Substitutions in a minibinder against bacterial phosphoglycerate mutase

A histidine in the arginine-histidine motif typical of its enzyme family was the most distinctive residue of this site. The target was a bacterial phosphoglycerate mutase, and the binder a three-helix protein of 65 residues. All structures and binding changes came from computational prediction, and none was measured in the lab.

Target sequence: MRKIILLCFLFIAMATLQAQESVEKTTTYFLIRHAEKVRENPADKNPDLNERGFQRAENWEKVLQHISFDAIYSTDYKRTLNTVVPISKKLNLAPIIYNPSKVNFELFQLENLGKNVLIVGHSNTIPQFVNGLIKQQKYQEMEDDEFSHLYIVTIKGKENTDLLLYFDF

Starting binder: MSALDNATAWFLSLGFDLDEVREMLRVAREAGAPPEALAVYELAERVAEDREESRAERSPGEDFR

Co-folded model of the target and the binder:
Amino acid sequence: MRKIILLCFLFIAMATLQAQESVEKTTTYFLIRHAEKVRENPADKNPDLNERGFQRAENWEKVLQHISFDAIYSTDYKRTLNTVVPISKKLNLAPIIYNPSKVNFELFQLENLGKNVLIVGHSNTIPQFVNGLIKQQKYQEMEDDEFSHLYIVTIKGKENTDLLLYFDF
Amino acid sequence: MSALDNATAWFLSLGFDLDEVREMLRVAREAGAPPEALAVYELAERVAEDREESRAERSPGEDFR
């Protein structure tokens, strides 16, 4: 009982010191769709990347390699995981699996406060993820043949900015 | 609030899982910890719960493109 009380108070003191030192952290999210997928079997719900998709995954590593990522999030699909394999290997940073239908954006942001974060998902999930982060209905689903978008969302305190870039490959 | 968020983010960086956070919260409540400590543990519990829920298995029938 008494040792546990002291431990709780020690954590409060340490947490207070960290809160004072860490006011106004910047968090930056980088969001992409998976690269080109195999399309020959429409019944396949988990197709892998095709040859161009693997080449685009290598290109994403080149585009993103100088960002000091702290985390990589991927949905649990071959195409999304394989899109980030080159950057994951370059940075020695294993992807964390997420389900885009179950994200609480406020808690997700708190978990990632002050980090640089890469998120890979789908044409019908990534724009909605961006909208959730910026608390606006700004972006529509991507076209089915769109693989070149990079969304960048920066959050600091109550302020956020968003960019949409296009990386033709 | 900014200070609470920063303290909670720091606490979470220590790597405790949901069961550990819940135990710390239970003990802190029983011991009569100050409201500021309880707020950190309570918010950390919510983040840890969301972490597990958001990392749950794919829902059947979802069509992600």

The binder's first two helices lay against the target's N-terminal region, its third ran past target residues 96 to 111, and its tail reached that histidine, H34. Each step altered the best design so far, called the template.

Step 1 introduced A37L and R55Y, and honestly, the prediction looked like a step backward. Binder R55 had touched target I96 and formed a salt bridge with E111, whereas the uncharged tyrosine met only I97. Binder position 37, also in helix 3, moved from target I12 to L10 and M14 as the pose shifted. The lost charge pair was a plausible cause.

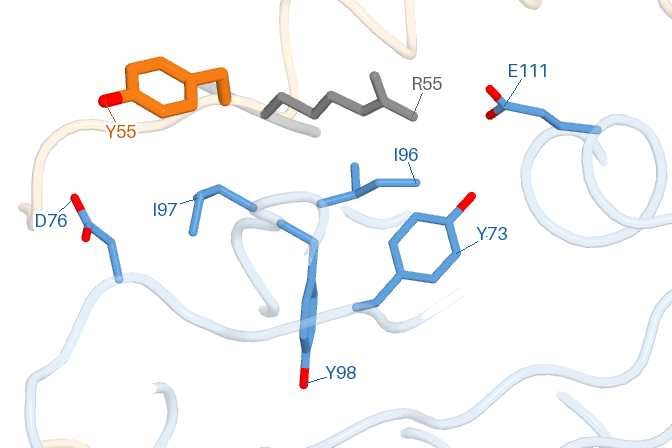
R55Y near target I96, I97 and E111, with the old side chain gray, the new one orange and target residues blue. These views use one predicted model apiece and draw its polar contacts as dashes; the description keeps to bonds found in a majority of the models.

Step 2, N6T with A31G, was predicted to bind more weakly than the template. In helix 1, the threonine kept contact with target S22 and added A19, while the glycine gave up a faint touch on target I5. These small changes explained little, though glycine may have loosened helix 2.

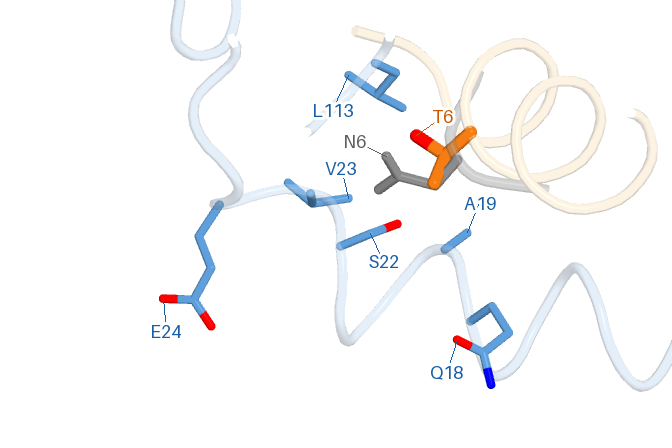
N6T near target A19 and S22.

Introduced in step 3, F11Y and F64L severely compromised the predicted affinity. Binder F11 had made no steady contact, but F64, in the tail, had nestled among target Y77, P100, H122 and T125. Leucine may have filled that aromatic pocket poorly, although the mutant could not be placed reliably enough to tell.

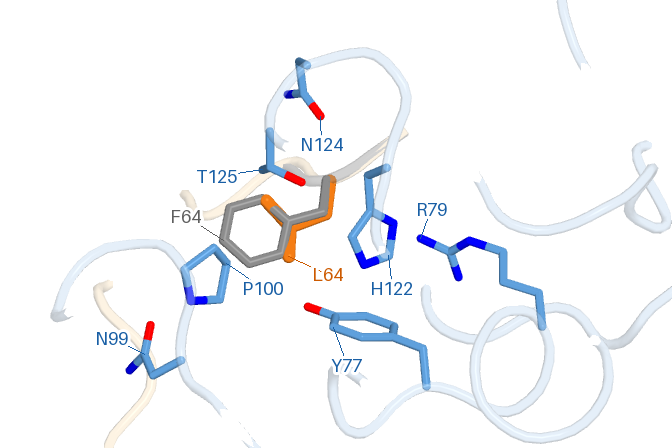
F64L among target Y77, P100, H122 and T125.

The step 4 binder, carrying S54K and R55Y, underperformed the template in the prediction. Binder S54 had touched target V103 and shared a backbone hydrogen bond with N99. Lysine merely grazed target N99 and K102, a like charge, and Y55 again lacked the bridge to target E111. Either loss could have mattered.

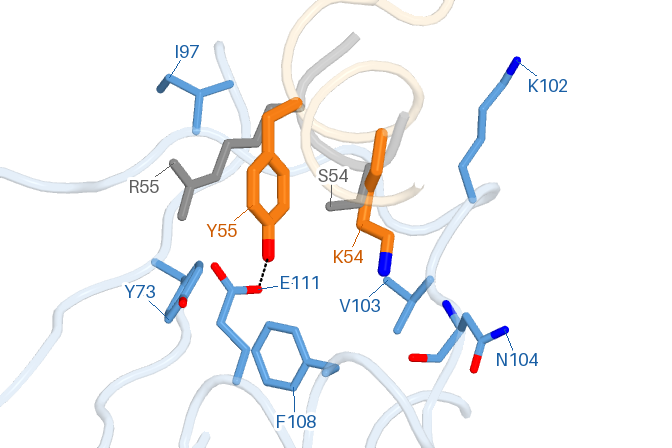
S54K and R55Y near target I97, K102, V103 and E111.

Step 5 made S54V alone, and the prediction looked like an improvement. Valine kept the backbone bond to target N99 and packed against Y98, V103 and F108, a nonpolar patch that probably suited it better than serine or lysine. The pose shifted, rearranging helix 1 contacts and costing binder D50 its bond to the target N104 backbone. S54V entered the template.

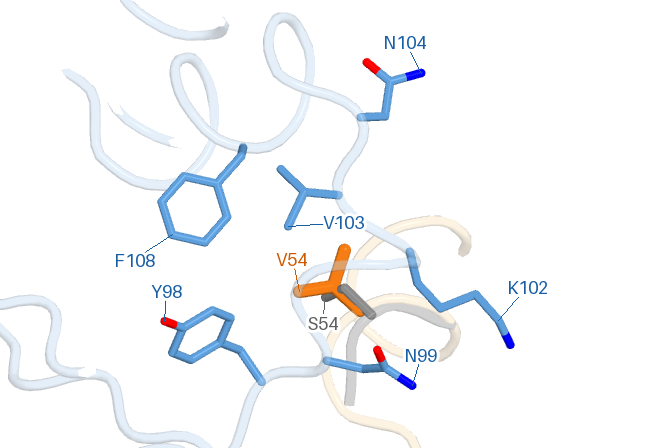
S54V beside target Y98, N99, V103 and F108.

Step 6, A7V with E62T, came out far weaker than the template in predicted binding. Binder A7 in helix 1 had rested on target L17, and E62 in the tail had hydrogen-bonded to target S101. No trustworthy pose emerged, so the new contacts could not be read.

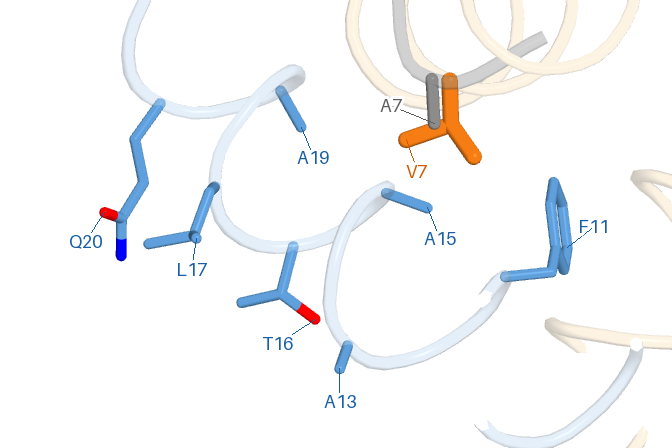
A7V near target T16, L17 and Q20.

In step 7, A7V and R58A sharply reduced the expected affinity. Valine left target L17 and only brushed M14. Binder R58, just beyond helix 3, had bonded to the target D76 backbone and lain against Y77, and alanine did neither. Two large drops with A7V suggested that a branched residue fitted poorly there, though it was never tried alone.

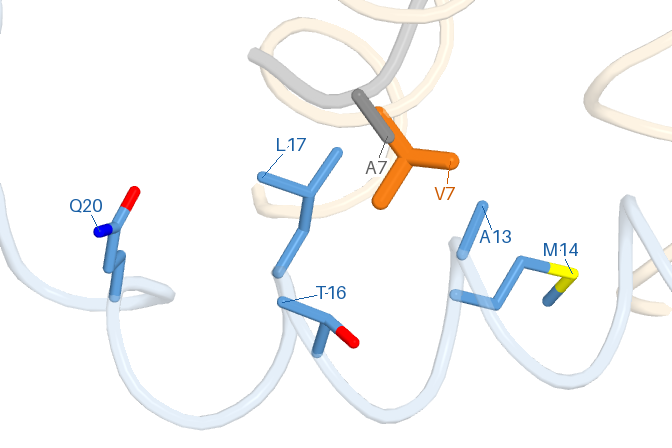
A7V near target M14 and L17.

With A56L and R65K, the step 8 binder was predicted to fall short of the template. Terminal lysine kept backbone bonds to target R33, H34 and N124 but lost arginine's salt bridge with E141. L56 made no steady contact, and its binder neighbours lost their hold on target I96, N99 and V103. That disturbance of helix 3 may have been the cost.

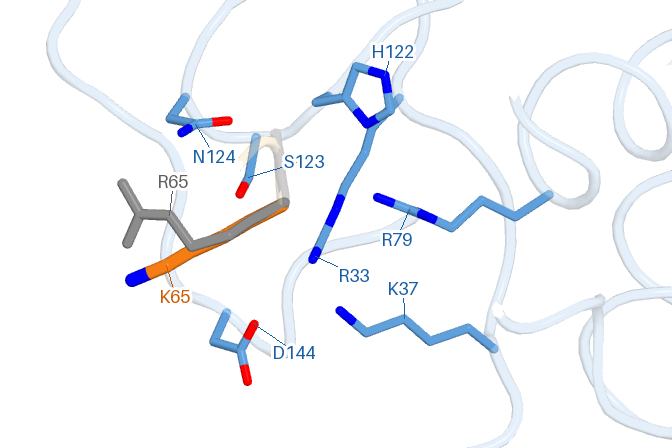
R65K near target R33, S123 and N124.

Step 9 paired L4A with R55I, and the computed result looked like a large setback. Binder L4 had only skimmed target L17, and alanine made no steady contact. Isoleucine lost target I96 and the E111 salt bridge, and the pose shifted. Like tyrosine, it offered the glutamate no positive charge, which probably contributed.

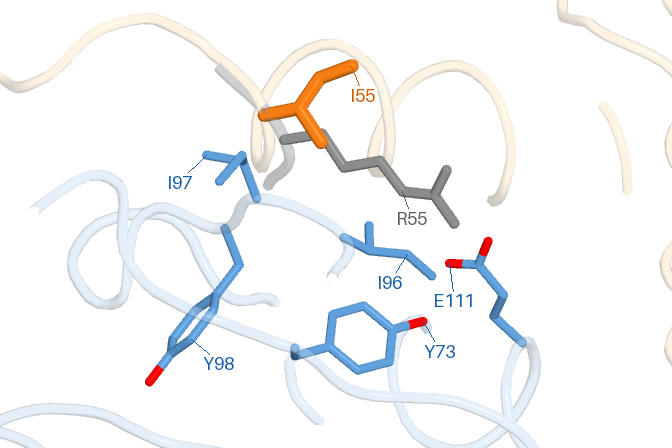
R55I near target I96, I97 and E111.

Step 10, D50K with E62D, gave weaker predicted binding than the template. In helix 3, lysine kept target L107 and added N104 and a bond to the K102 backbone. The shorter aspartate at binder position 62 lost its hydrogen bond to target S101, and helix 1 shed contacts. These losses may have outweighed the gains.

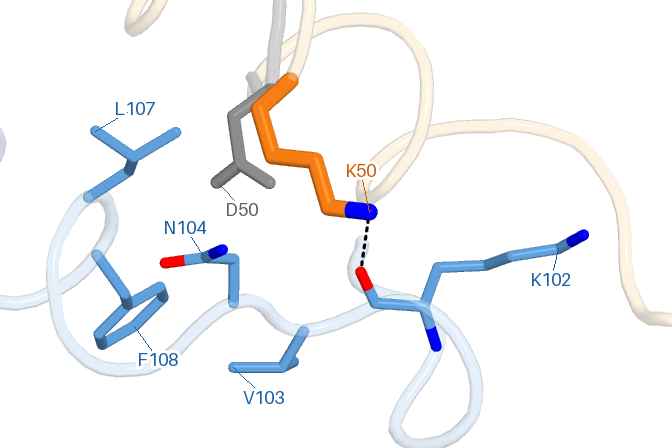
D50K near target K102, N104 and L107.

Introduced in step 11, L43E and F64Y lowered the predicted affinity. Tyrosine preserved the phenylalanine's contacts, including its backbone bond to target R79. Glutamate in helix 3 still met target L110, but a charge against leucine is generally unfavorable. The pose shifted and helix 1 lost contacts, leaving the cause uncertain.

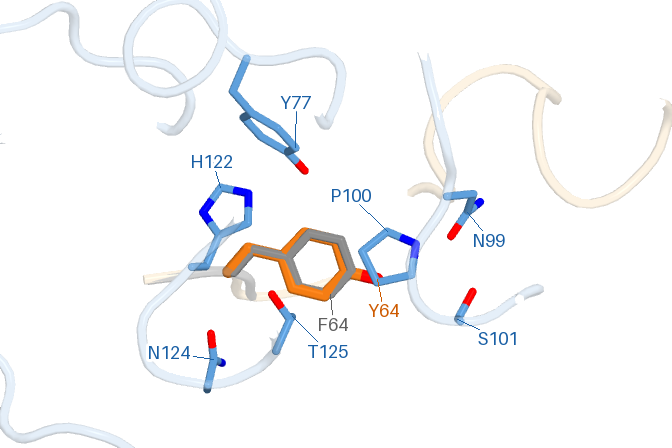
F64Y among target Y77, P100, H122 and T125.

The step 12 binder, carrying W10E and D50H, was predicted to outperform the template. Binder D50 had touched only target L107, whereas histidine packed against V103, N104, L107 and F108 and restored the bond to the N104 backbone. A ring that also hydrogen-bonds plausibly suited this mixed surface better than aspartate or lysine. Binder position 10 gave up target I12 and T16 as the pose shifted. Neither substitution was isolated, and both were carried forward.

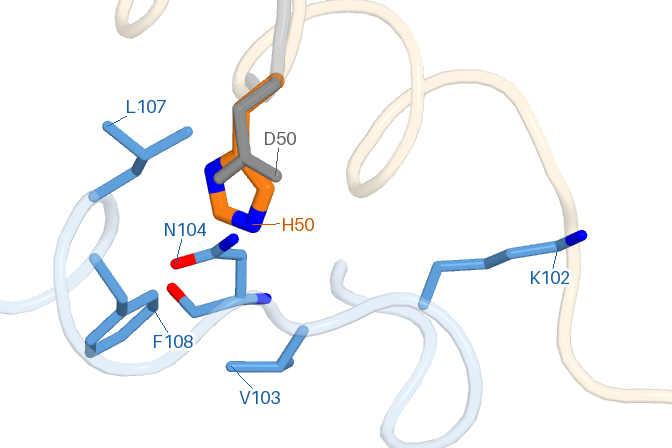
D50H beside target V103, N104, L107 and F108.

Step 13 brought E57H and E62W, and honestly, the prediction looked like a wash. Binder position 57 grazed target N99 before and after. E62 by then scarcely reached target S101, so tryptophan probably sacrificed little in moving to K45. The template stayed unchanged.

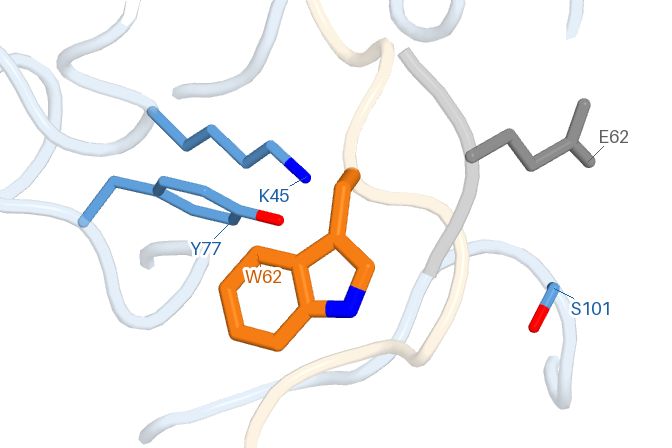
E62W near target K45 and S101.

Step 14, S2T with E57S, was stronger than the template in predicted binding. Binder S2 had lacked a steady partner, but threonine, with its extra methyl group, packed against target S22 and E24. Binder N6 also gained target K25, while S57 still only brushed target N99. The contacts pointed toward the start of helix 1, without proving it, and both substitutions joined the template.

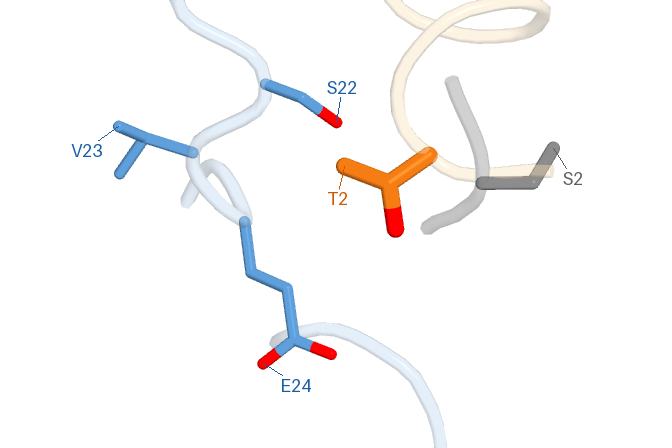
S2T near target S22 and E24.

In step 15, L14F and R58K left the expected affinity about the same, and were not kept. Phenylalanine in helix 1 gained packing on target F11 and M14. Lysine lost the arginine's hydrogen bond and salt bridge to target D76, along with its contact on Y77. Gain and loss may have cancelled, or the retained charge may have sufficed.

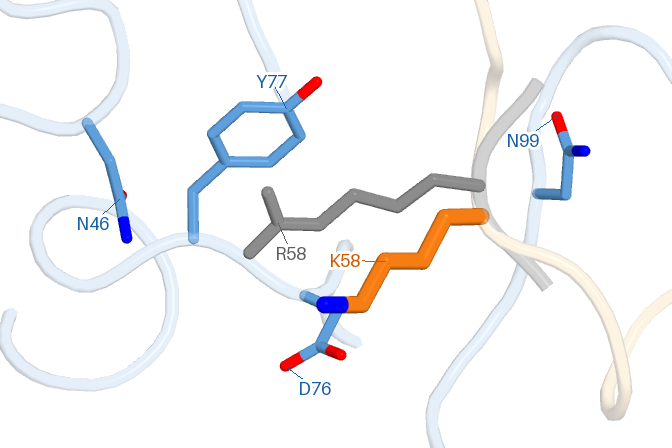
R58K near target D76, Y77 and N99.

Carrying R51Y and R58L, the step 16 binder fell far below the template in predicted binding. Tyrosine in helix 3 exchanged a salt bridge with target E111 for contact with I96, and binder R55 lost its bridge to E111 too. Leucine hardly reached target D76. Leaving both acidic residues unpaired probably explained the drop.

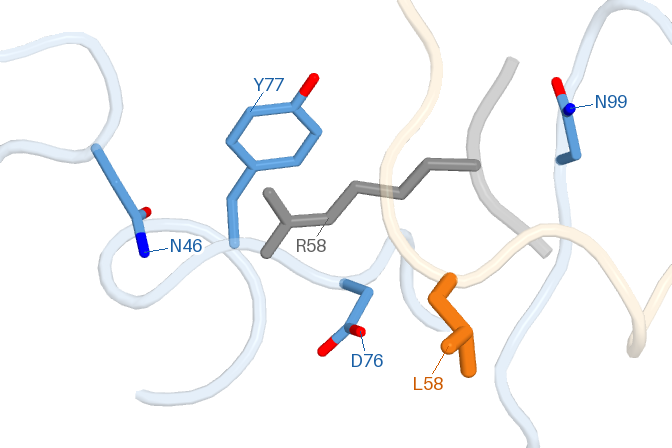
R58L near target D76 and Y77.

Step 17 made F16V and R65Y, which looked like an even trade in the prediction and were not kept. Tyrosine retained backbone bonds to target R33, H34 and N124 but lost the S123 bond and the E141 salt bridge, suggesting that the bridge was dispensable. Binder V16 just reached target L6, and new contacts with the target's N-terminal helix may also have compensated.

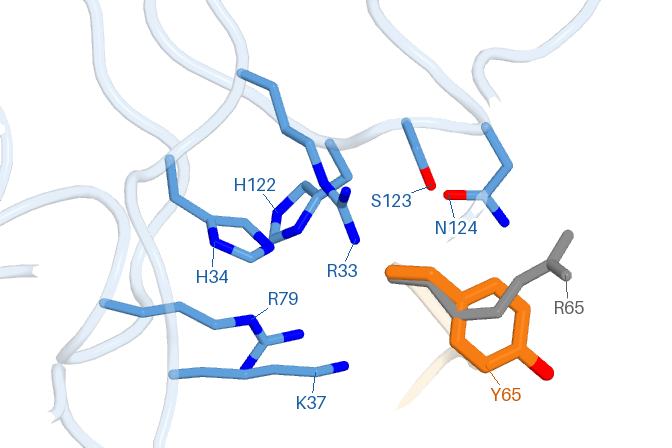
R65Y near target R33, H34 and N124.

The best design overall came from step 14 and carried S2T, W10E, D50H, S54V and E57S. It was predicted to bind far better than the start, with a confidently modelled interface.

Final binder: MTALDNATAEFLSLGFDLDEVREMLRVAREAGAPPEALAVYELAERVAEHREEVRASRSPGEDFR

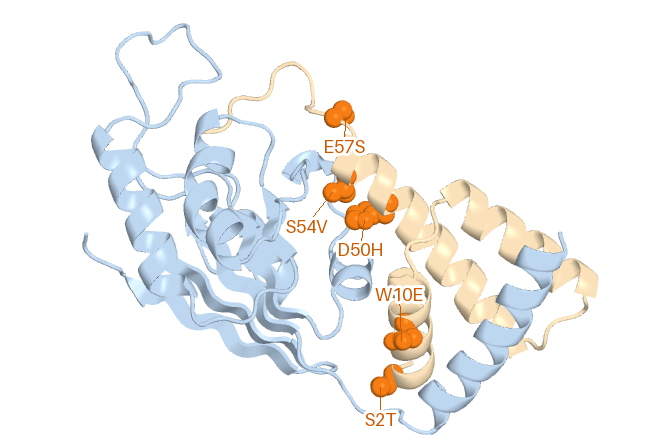
The whole final complex, with the target pale blue, the binder pale orange and side chains that differ from the start as orange spheres.

The predictions favored an interface carried by helix 3 and the tail. The best evidence was for a small nonpolar valine at binder position 54, against target Y98 and V103. The remaining preferences were inferred from paired substitutions: histidine at binder position 50 for packing and for bonding to target N104, arginines at 51 and 55 for target E111, and a positive side chain at 58 near target D76. They also favored phenylalanine at binder position 64, between target Y77 and H122, and leucine at 43, against target L110. Binder position 65 bonded mainly through its backbone and appeared more tolerant.

In helix 1, the predictions favored threonine at binder position 2 and alanine at 7, while the tryptophan at 10 was expendable. They argued against replacing the binder's positive charges at 51, 55 and 58 with uncharged residues, and more tentatively against valine at 7, lysine at 54, a charge at 43 or a nonaromatic residue at 64.